Client: The target is a polyketide cyclase: MLPARTYSISIDRDWQALYDRIWRPEIFPKWASGLAESNLRQDGDRWLADGPEGPVAIRFTPHNAFGVMDHYVDTGSGTEIHVPLRVIANGHGAEVMLTLFRQPGMDDEMFARDAKWITRDLRALKAFAMA
The starting nanobody, numbered sequentially, is: QVQLAESGGGLVQPGGSLRLSCSASGGFSLFKEMGWYRQAPGKQRELVASIIISDDGDTNYADSVKGRFTISRDNVEKRVYLEMNNLKPEDTAVYYCNAFLYYVDYWGQGTQVTVSS

Backbone model:
């Protein structure tokens, strides 16, 4: 069981309308900093992103009724990193939640760095959603 | 294959200066953040300095090096530098270039810095 922290951001948009706008893999590069320069492209039932050691495979969650838009990053080392990402109702608006799992070998500074980037990405998602 | 390659290490007297360079052939623009870690014999690896590659170039420094070390980037030459001034024996370590993308860290082979009193 890994230590985990969940980061969230409130967006003043109907949660179903928001989810329908952002769930598609093609939209992630518009707000997710790790994918912005990645040339994210479909390859059958998976997606490829440019990586420093060649293409990186990513699996995204199909559209669903529950606001789930998780993705899974295959780093090529036999390890797949799960990135839970959910949209839920918050009154007449939405709450977007991302869970960060502390991977084995991460010290406090590495985990805090990851959290910094997640927080920045969620702010970028809100800006995209409000534009 | 993309590799991180460090250079600029060496032997220097206390109070001296060194400039470390890290090149990232291919993939440089993909990284979110790059930086320098160091490891002295018998100690854990620790952050020295980091810089954002994919955005405004914000920097972060370990308290022990603030005011003495400066990290910078050159996105055209695809390099990250560490300017180390007023070096102390406590700065003796292997210095590793680090790059971060997709929740994954990439590491160079390291360059030795020795500050001999």
């Amino acid at each position: 069981m890994l230590p985990a922290r969940t980061y969230s951001i409130s967006i003043d948009r109907d949660w179903q309308a928001l989810y329908d706008r952002i769930w598609r893999p093609e939209i992630f590069p518009k707000w997710a900093s790790g994918l912005a320069e990645s040339n994210l492209r479909q390859d059958g039932d998976r997606w490829l992103a440019d990586g420093p050691e060649g293409p990186v495979a990513i699996r995204f969650t199909p559209h669903n009724a529950f606001g789930v838009m998780d993705h899974y990053v295959d780093t090529g080392s036999g390890t797949e990193i799960h990135v839970p990402l959910r949209v839920i109702a918050n009154g007449h608006g939405a709450e977007v939640m991302l869970t960060l799992f502390r991977q084995p070998g991460m010290d406090d500074e590495m985990f805090a760095r990851d959290a910094k980037w997640i927080t920045r990405d969620l702010r970028a998602l809100k800006a995209f959603a409000m534009a | 294959q993309v590799q991180l390659a460090e250079s600029g290490g060496g032997l220097v007297q206390p109070g001296g200066s060194l400039r470390l360079s890290c090149s990232a052939s291919g993939g440089f623009s993909l990284f979110k953040e790059m930086g320098w870690y160091r490891q002295a014999p018998g100690k854990q690896r620790e952050l020295v300095a980091s810089i954002i590659i994919s955005d405004d170039g914000d920097t972060n420094y370990a308290d022990s090096v603030k005011g003495r070390f400066t990290i910078s980037r050159d996105n055209v030459e695809k390099r990250v530098y560490l300017e180390m001034n007023n070096l102390k024996p406590e700065d003796t370590a292997v210095y590793y270039c680090n790059a971060f993308l997709y929740y994954v860290d990439y590491w160079g082979q390291g360059t030795q810095v020795t500050v001999s009193s």

Consultant: Every structure and change in binding here is predicted, not measured.

Client: The binder's Asp55, in CDR2, has no stable target contact. Does D55G retain, exceed or fall short of the starting binding?

Consultant: It is predicted to retain it. Glycine makes no contact either, so the parent sequence stays.

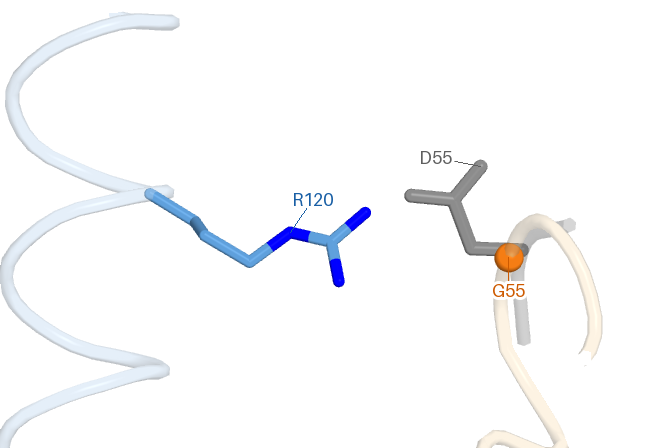
D55G near target Arg120, with old side chains gray, new ones orange and target residues blue. These views use one predicted model apiece and draw its polar contacts as dashes; the description keeps to bonds found in a majority of the models.

Client: In CDR1, Ser29 grazes target Glu37, while Glu33 contacts target Arg113, salt-bridges Lys116 and hydrogen-bonds Trp117. How would you describe the impact of S29F with E33Q?

Consultant: Negligible, most likely. Phe29 remains peripheral, and Gln33 loses the salt bridge but keeps the other contacts. The charge may be dispensable, though the pairing could mask a cost.

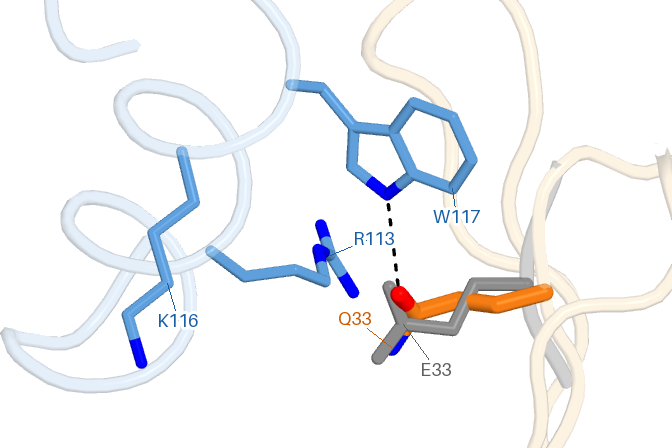
E33Q with target Arg113, Lys116 and Trp117.

Client: In CDR2, Ile52 rests against target Trp117 and Ser54 is free. What's the likely effect of I52F with S54W?

Consultant: Likely a loss in binding. Phe52 adds target Lys116, and Trp54 reaches Ser33, Gly34 and Glu37. These contacts don't explain the loss, though the bulk may fit poorly.

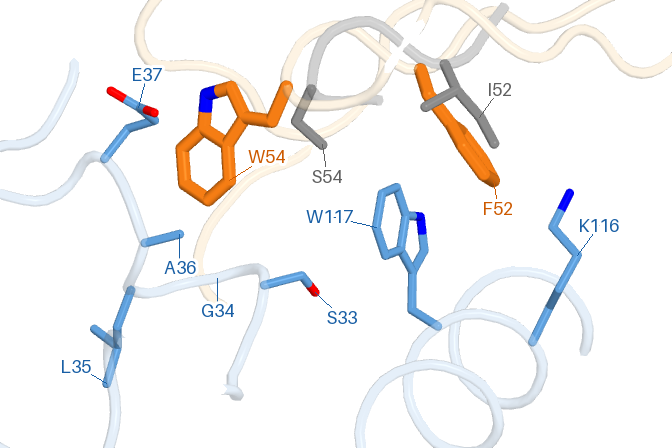
I52F and S54W with target Ser33, Gly34, Glu37, Lys116 and Trp117.

Client: Tyr102, in CDR3, hydrogen-bonds the target backbone at Gly34 and Asp50 and contacts Leu35, Val56 and Val73. How does Y102W compare?

Consultant: It should retain the parent's binding. Tryptophan keeps the Gly34 bond and gains target Ala49 and Gly51, but loses the Asp50 bond and Val73, apparently an even trade.

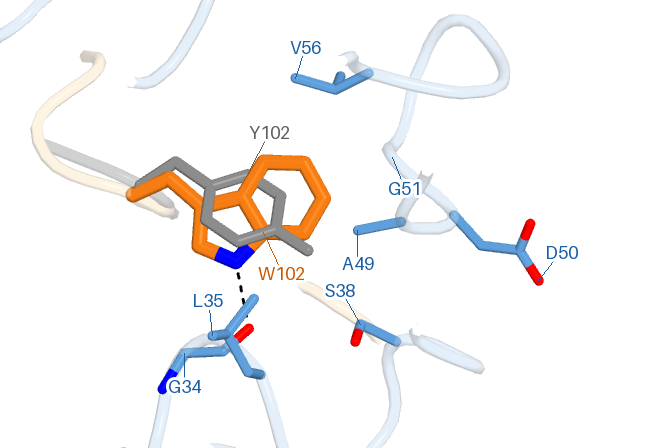
Y102W with target Gly34, Ala49, Asp50 and Gly51.

Client: And the impact of Y102H, replacing that same tyrosine?

Consultant: Positive, most likely, and it becomes the parent sequence. His102 keeps target Gly34 and Leu35 and hydrogen-bonds His71, a polar partner that may suit it better than the backbone suited tyrosine.

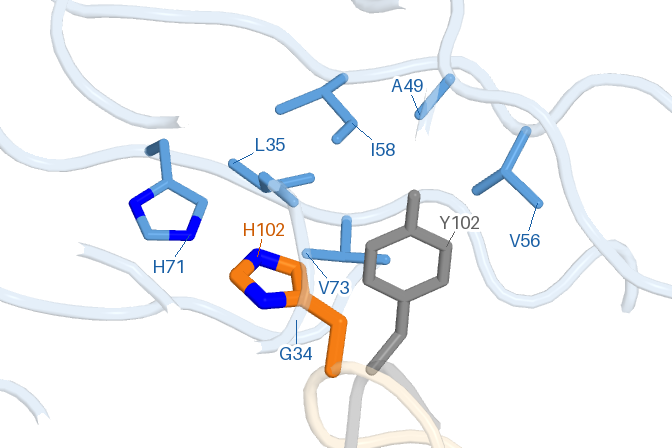
Y102H with target Gly34, Leu35 and His71.

Client: In this parent, Ser29 is free and Asp55 salt-bridges target Arg120. What should S29G with D55G do?

Consultant: Likely weaken binding. Neither glycine contacts the target. Asp55 now has a salt bridge to lose, unlike before, but added loop flexibility could also contribute.

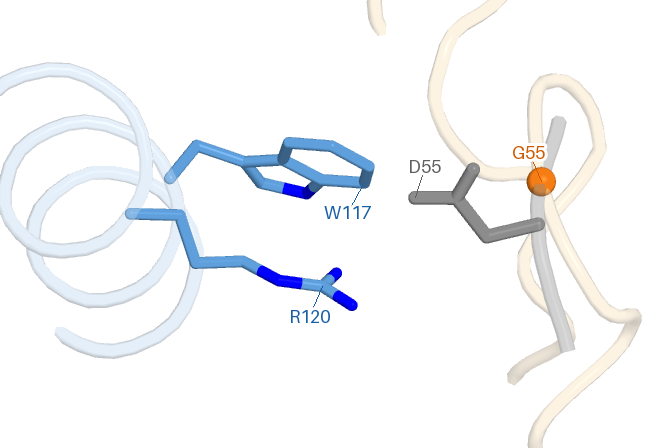
D55G with target Trp117 and Arg120.

Client: Asp58, in CDR2, has no lasting target contact. Does D58E exceed, match or fall short of the parent?

Consultant: It is expected to match it. The longer acid still finds no partner.

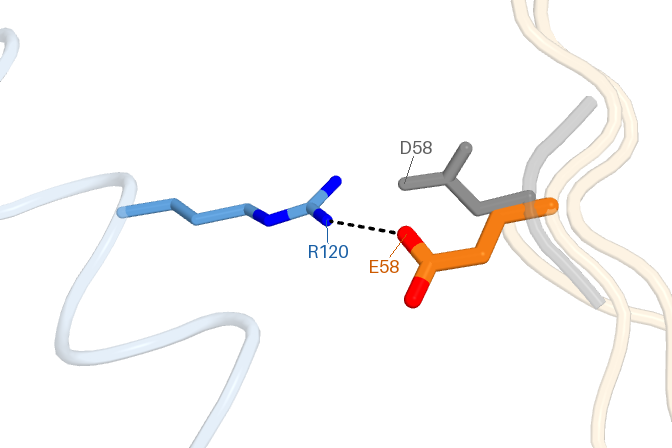
D58E near target Arg120.

Client: What impact does E33D have, given the glutamate's contacts with target Arg113, Lys116 and Trp117?

Consultant: Strongly negative, most likely. Asp33 keeps the Trp117 bond but salt-bridges Arg113 instead of Lys116, and binder His102 loses its bond to target His71. Since glutamine was tolerated, length seems more important than charge.

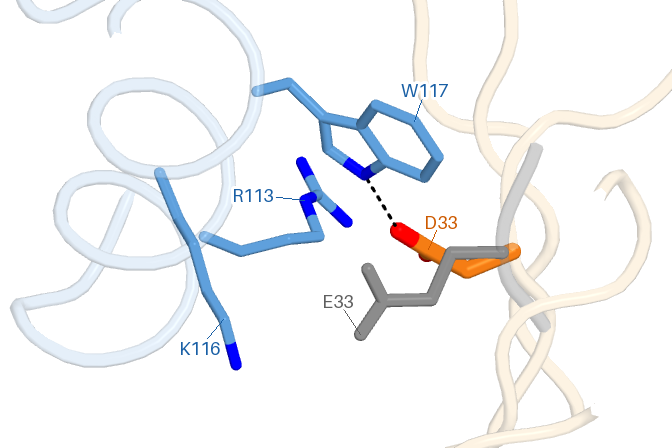
E33D with target Arg113, Lys116 and Trp117.

Client: Leu101, in CDR3, touches only target Gly34. What's the likely effect of L101W?

Consultant: Likely a gain, and it is carried forward. Trp101 hydrogen-bonds target Ser38 and the Gly34 backbone, and lies against Ala49, Gly51, Pro52 and Val56. The broad ring probably covers surface that leucine leaves unused.

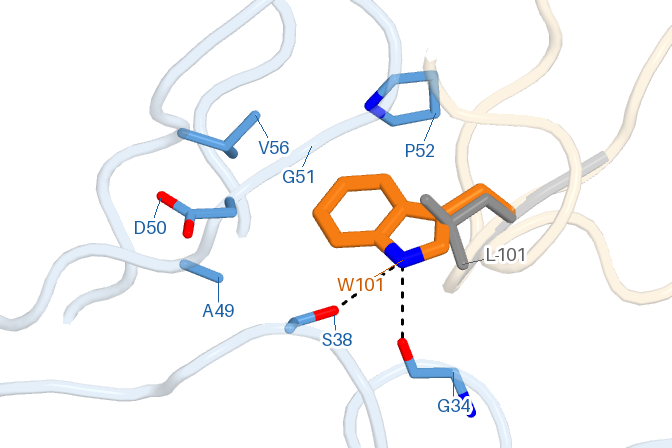
L101W with target Gly34, Ser38, Ala49, Gly51, Pro52 and Val56.

Client: Leu30 contacts target Glu37, Gly51 and Pro52, and Phe100 lies along target Arg113, Asp114 and Trp117. How does L30F with F100G compare?

Consultant: It is predicted to fall short. Phe30 exchanges Glu37 for Asp50, while Gly100 only brushes Arg113. Removing the ring from that helix is the likelier cause, though neither replacement is isolated.

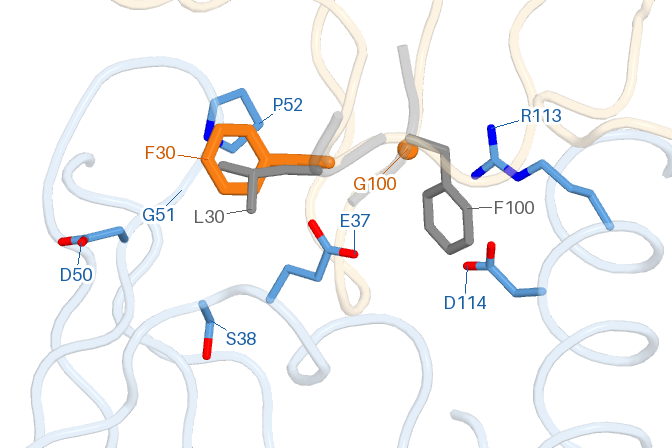
L30F and F100G with target Glu37, Asp50, Arg113 and Asp114.

Client: Val104, in CDR3, skims target Val73 and Ile81. What is the impact of V104I?

Consultant: Negligible, most likely. Isoleucine settles against target Val73 and Thr75, but that extra contact seems to count for little.

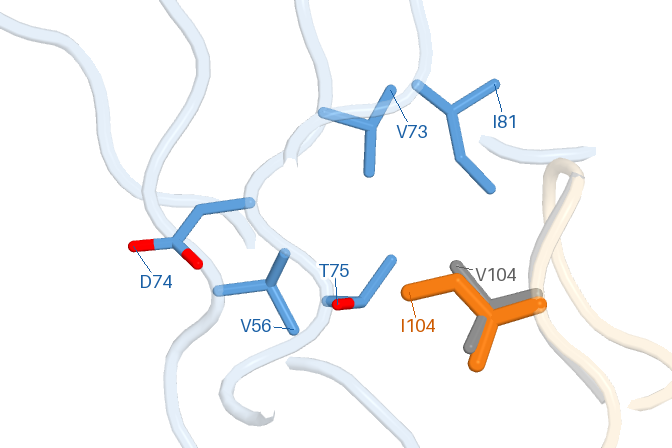
V104I with target Val73, Thr75 and Ile81.

Client: Tyr106 leans on target Pro52 and Glu53. What would Y106E do?

Consultant: Likely make no real change. Glu106 loses that packing and sits near the like-charged Glu53, while binder Trp101 loses both hydrogen bonds. The contacts don't explain this tolerance.

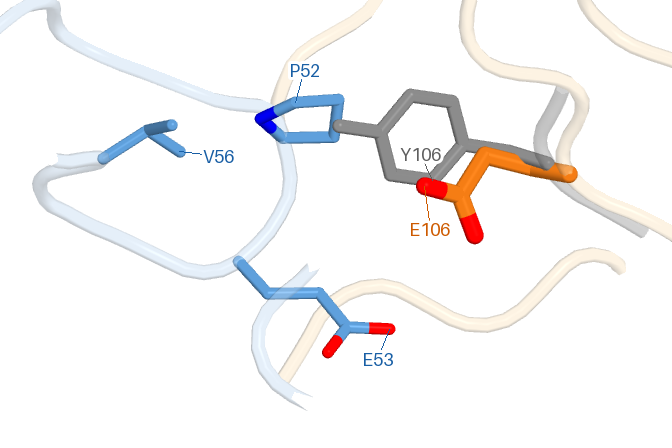
Y106E with target Pro52 and Glu53.

Client: Tyr103, in CDR3, sits against target Ile81, Val83 and Ile118. Does Y103H retain, exceed or fall short of the parent's binding?

Consultant: It is predicted to fall far short. Histidine keeps those neighbours and even hydrogen-bonds target Asp114, but a smaller, more polar ring probably suits this hydrophobic patch poorly.

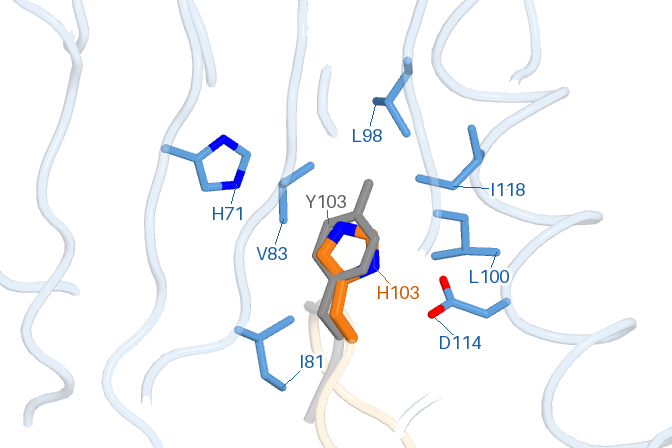
Y103H with target Ile81, Val83, Asp114 and Ile118.

Client: Asp105, also in CDR3, touches target Met110 and salt-bridges Arg113. How would you describe the impact of D105Y?

Consultant: Very negative, most likely. Tyrosine adds target Met106 and hydrogen-bonds Asp114 and the Met110 backbone. Those gains apparently cannot replace a compact acid paired with Arg113.

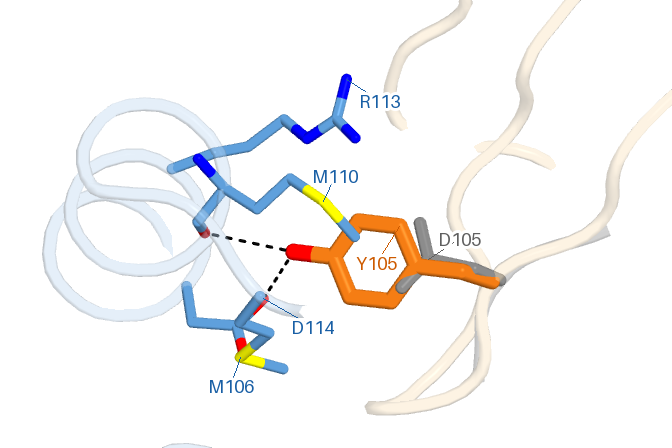
D105Y with target Met106, Met110, Arg113 and Asp114.

Client: Trp101 bonds to target Gly34 and Ser38 and covers Ala49, Gly51, Pro52 and Val56. What's the likely effect of W101G?

Consultant: Likely a large loss. Glycine holds none of those contacts, the binder shifts, and its Glu33 parts from target Lys116. The ring seems to anchor the whole arrangement.

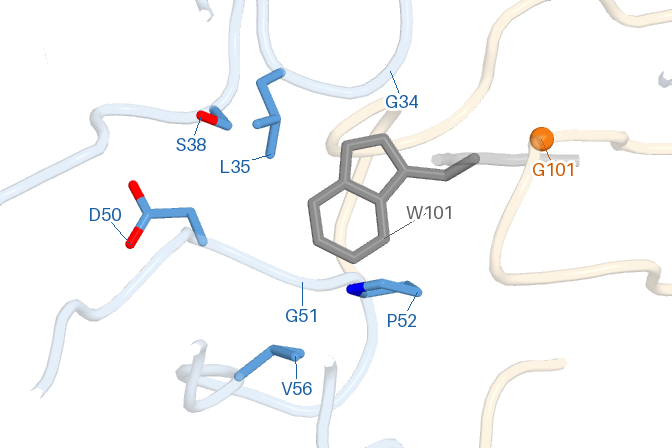
W101G with target Gly34, Ser38, Gly51, Pro52 and Val56.

Client: Lys32, in CDR1, hydrogen-bonds target Ser33 and contacts Gly34 and Trp117. His102 touches target Gly34 and Leu35 and bonds to His71. How does K32Q with H102Y compare?

Consultant: It is predicted to exceed the parent and takes its place. Gln32 keeps much the same contacts without the charge. The restored Tyr102 now bonds to His71, as it did not originally, and also meets Val73. Its new surroundings may explain why it works here, but neither replacement can claim the gain alone.

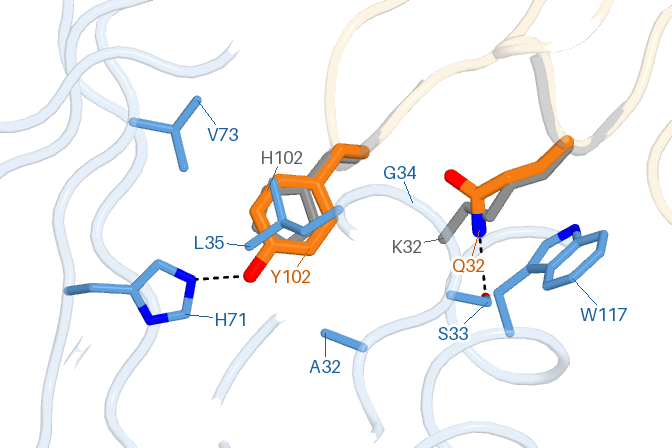
K32Q and H102Y with target Ser33, Gly34, His71, Val73 and Trp117.

Client: Ser54 just brushes target Trp117, and Tyr102 spans target Gly34, Leu35, His71 and Val73. What impact does S54T with Y102T have?

Consultant: Negative, most likely. Thr54 stays marginal, while Thr102 keeps only Val73. It is probably too short to span the site, although Thr54 may share the blame.

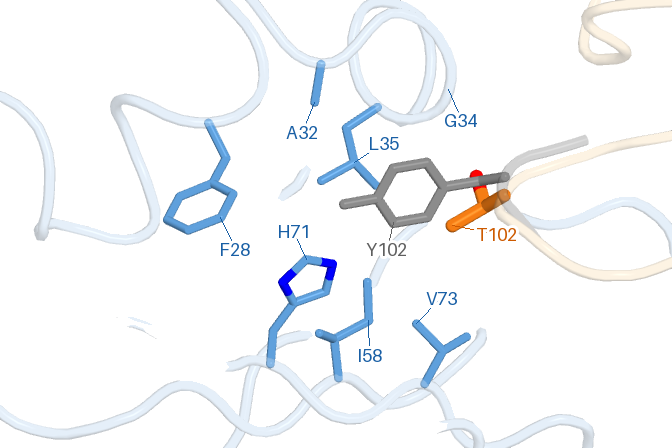
Y102T with target Gly34, Leu35, His71 and Val73.

Client: Leu30 lies against target Glu37, Gly51 and Pro52. What's the likely effect of L30I?

Consultant: Likely no real change. The similarly sized isoleucine keeps Glu37 and Pro52 and loses only Gly51, so the parent stays.

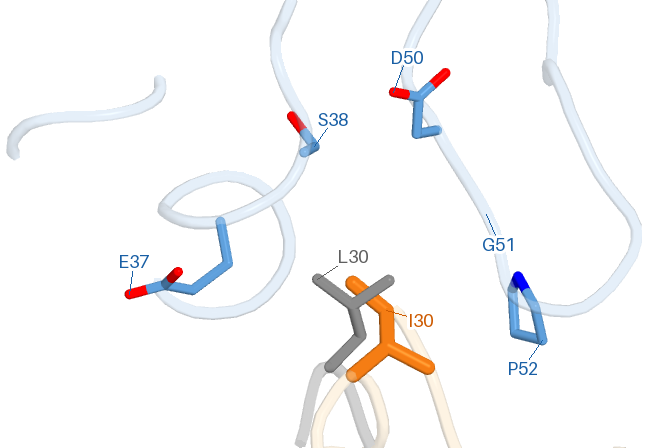
L30I with target Glu37, Gly51 and Pro52.

Client: Which design is best overall?

Consultant: The one carrying K32Q and L101W, with tyrosine back at 102. It has a confidently modelled interface and is predicted to bind far better than the start: QVQLAESGGGLVQPGGSLRLSCSASGGFSLFQEMGWYRQAPGKQRELVASIIISDDGDTNYADSVKGRFTISRDNVEKRVYLEMNNLKPEDTAVYYCNAFWYYVDYWGQGTQVTVSS

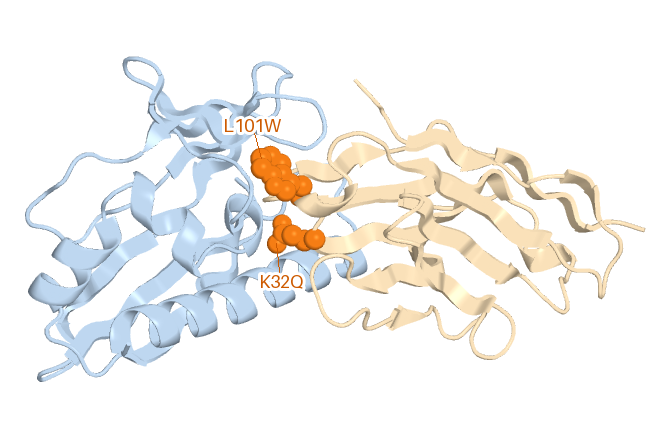
The final complex, with the target pale blue, the binder pale orange and side chains that differ from the start as orange spheres.

Client: What does this target want from a binder?

Consultant: The predictions favor an aromatic CDR3. That means tryptophan at 101 over the target's Gly34 and Pro52 surface, a ring at 102 that can hydrogen-bond target His71, and tyrosine at 103 against target Ile81, Val83 and Ile118. Phe100, beside target Trp117, is probably worth keeping too.

Along the target helix bearing Arg113, Lys116 and Trp117, they favor aspartate at binder position 105 and a side chain of glutamate's length at 33. Gln32 fits beside target Ser33, and Asp55 may help when it reaches target Arg120. Binder positions 30, 58, 104 and 106 tolerate the single replacements tried.

They argue against stripping the CDR3 rings, histidine at 103, shortening 33, tyrosine at 105 and enlarging 52 and 54 together. Extra contacts alone do not reliably improve predicted binding.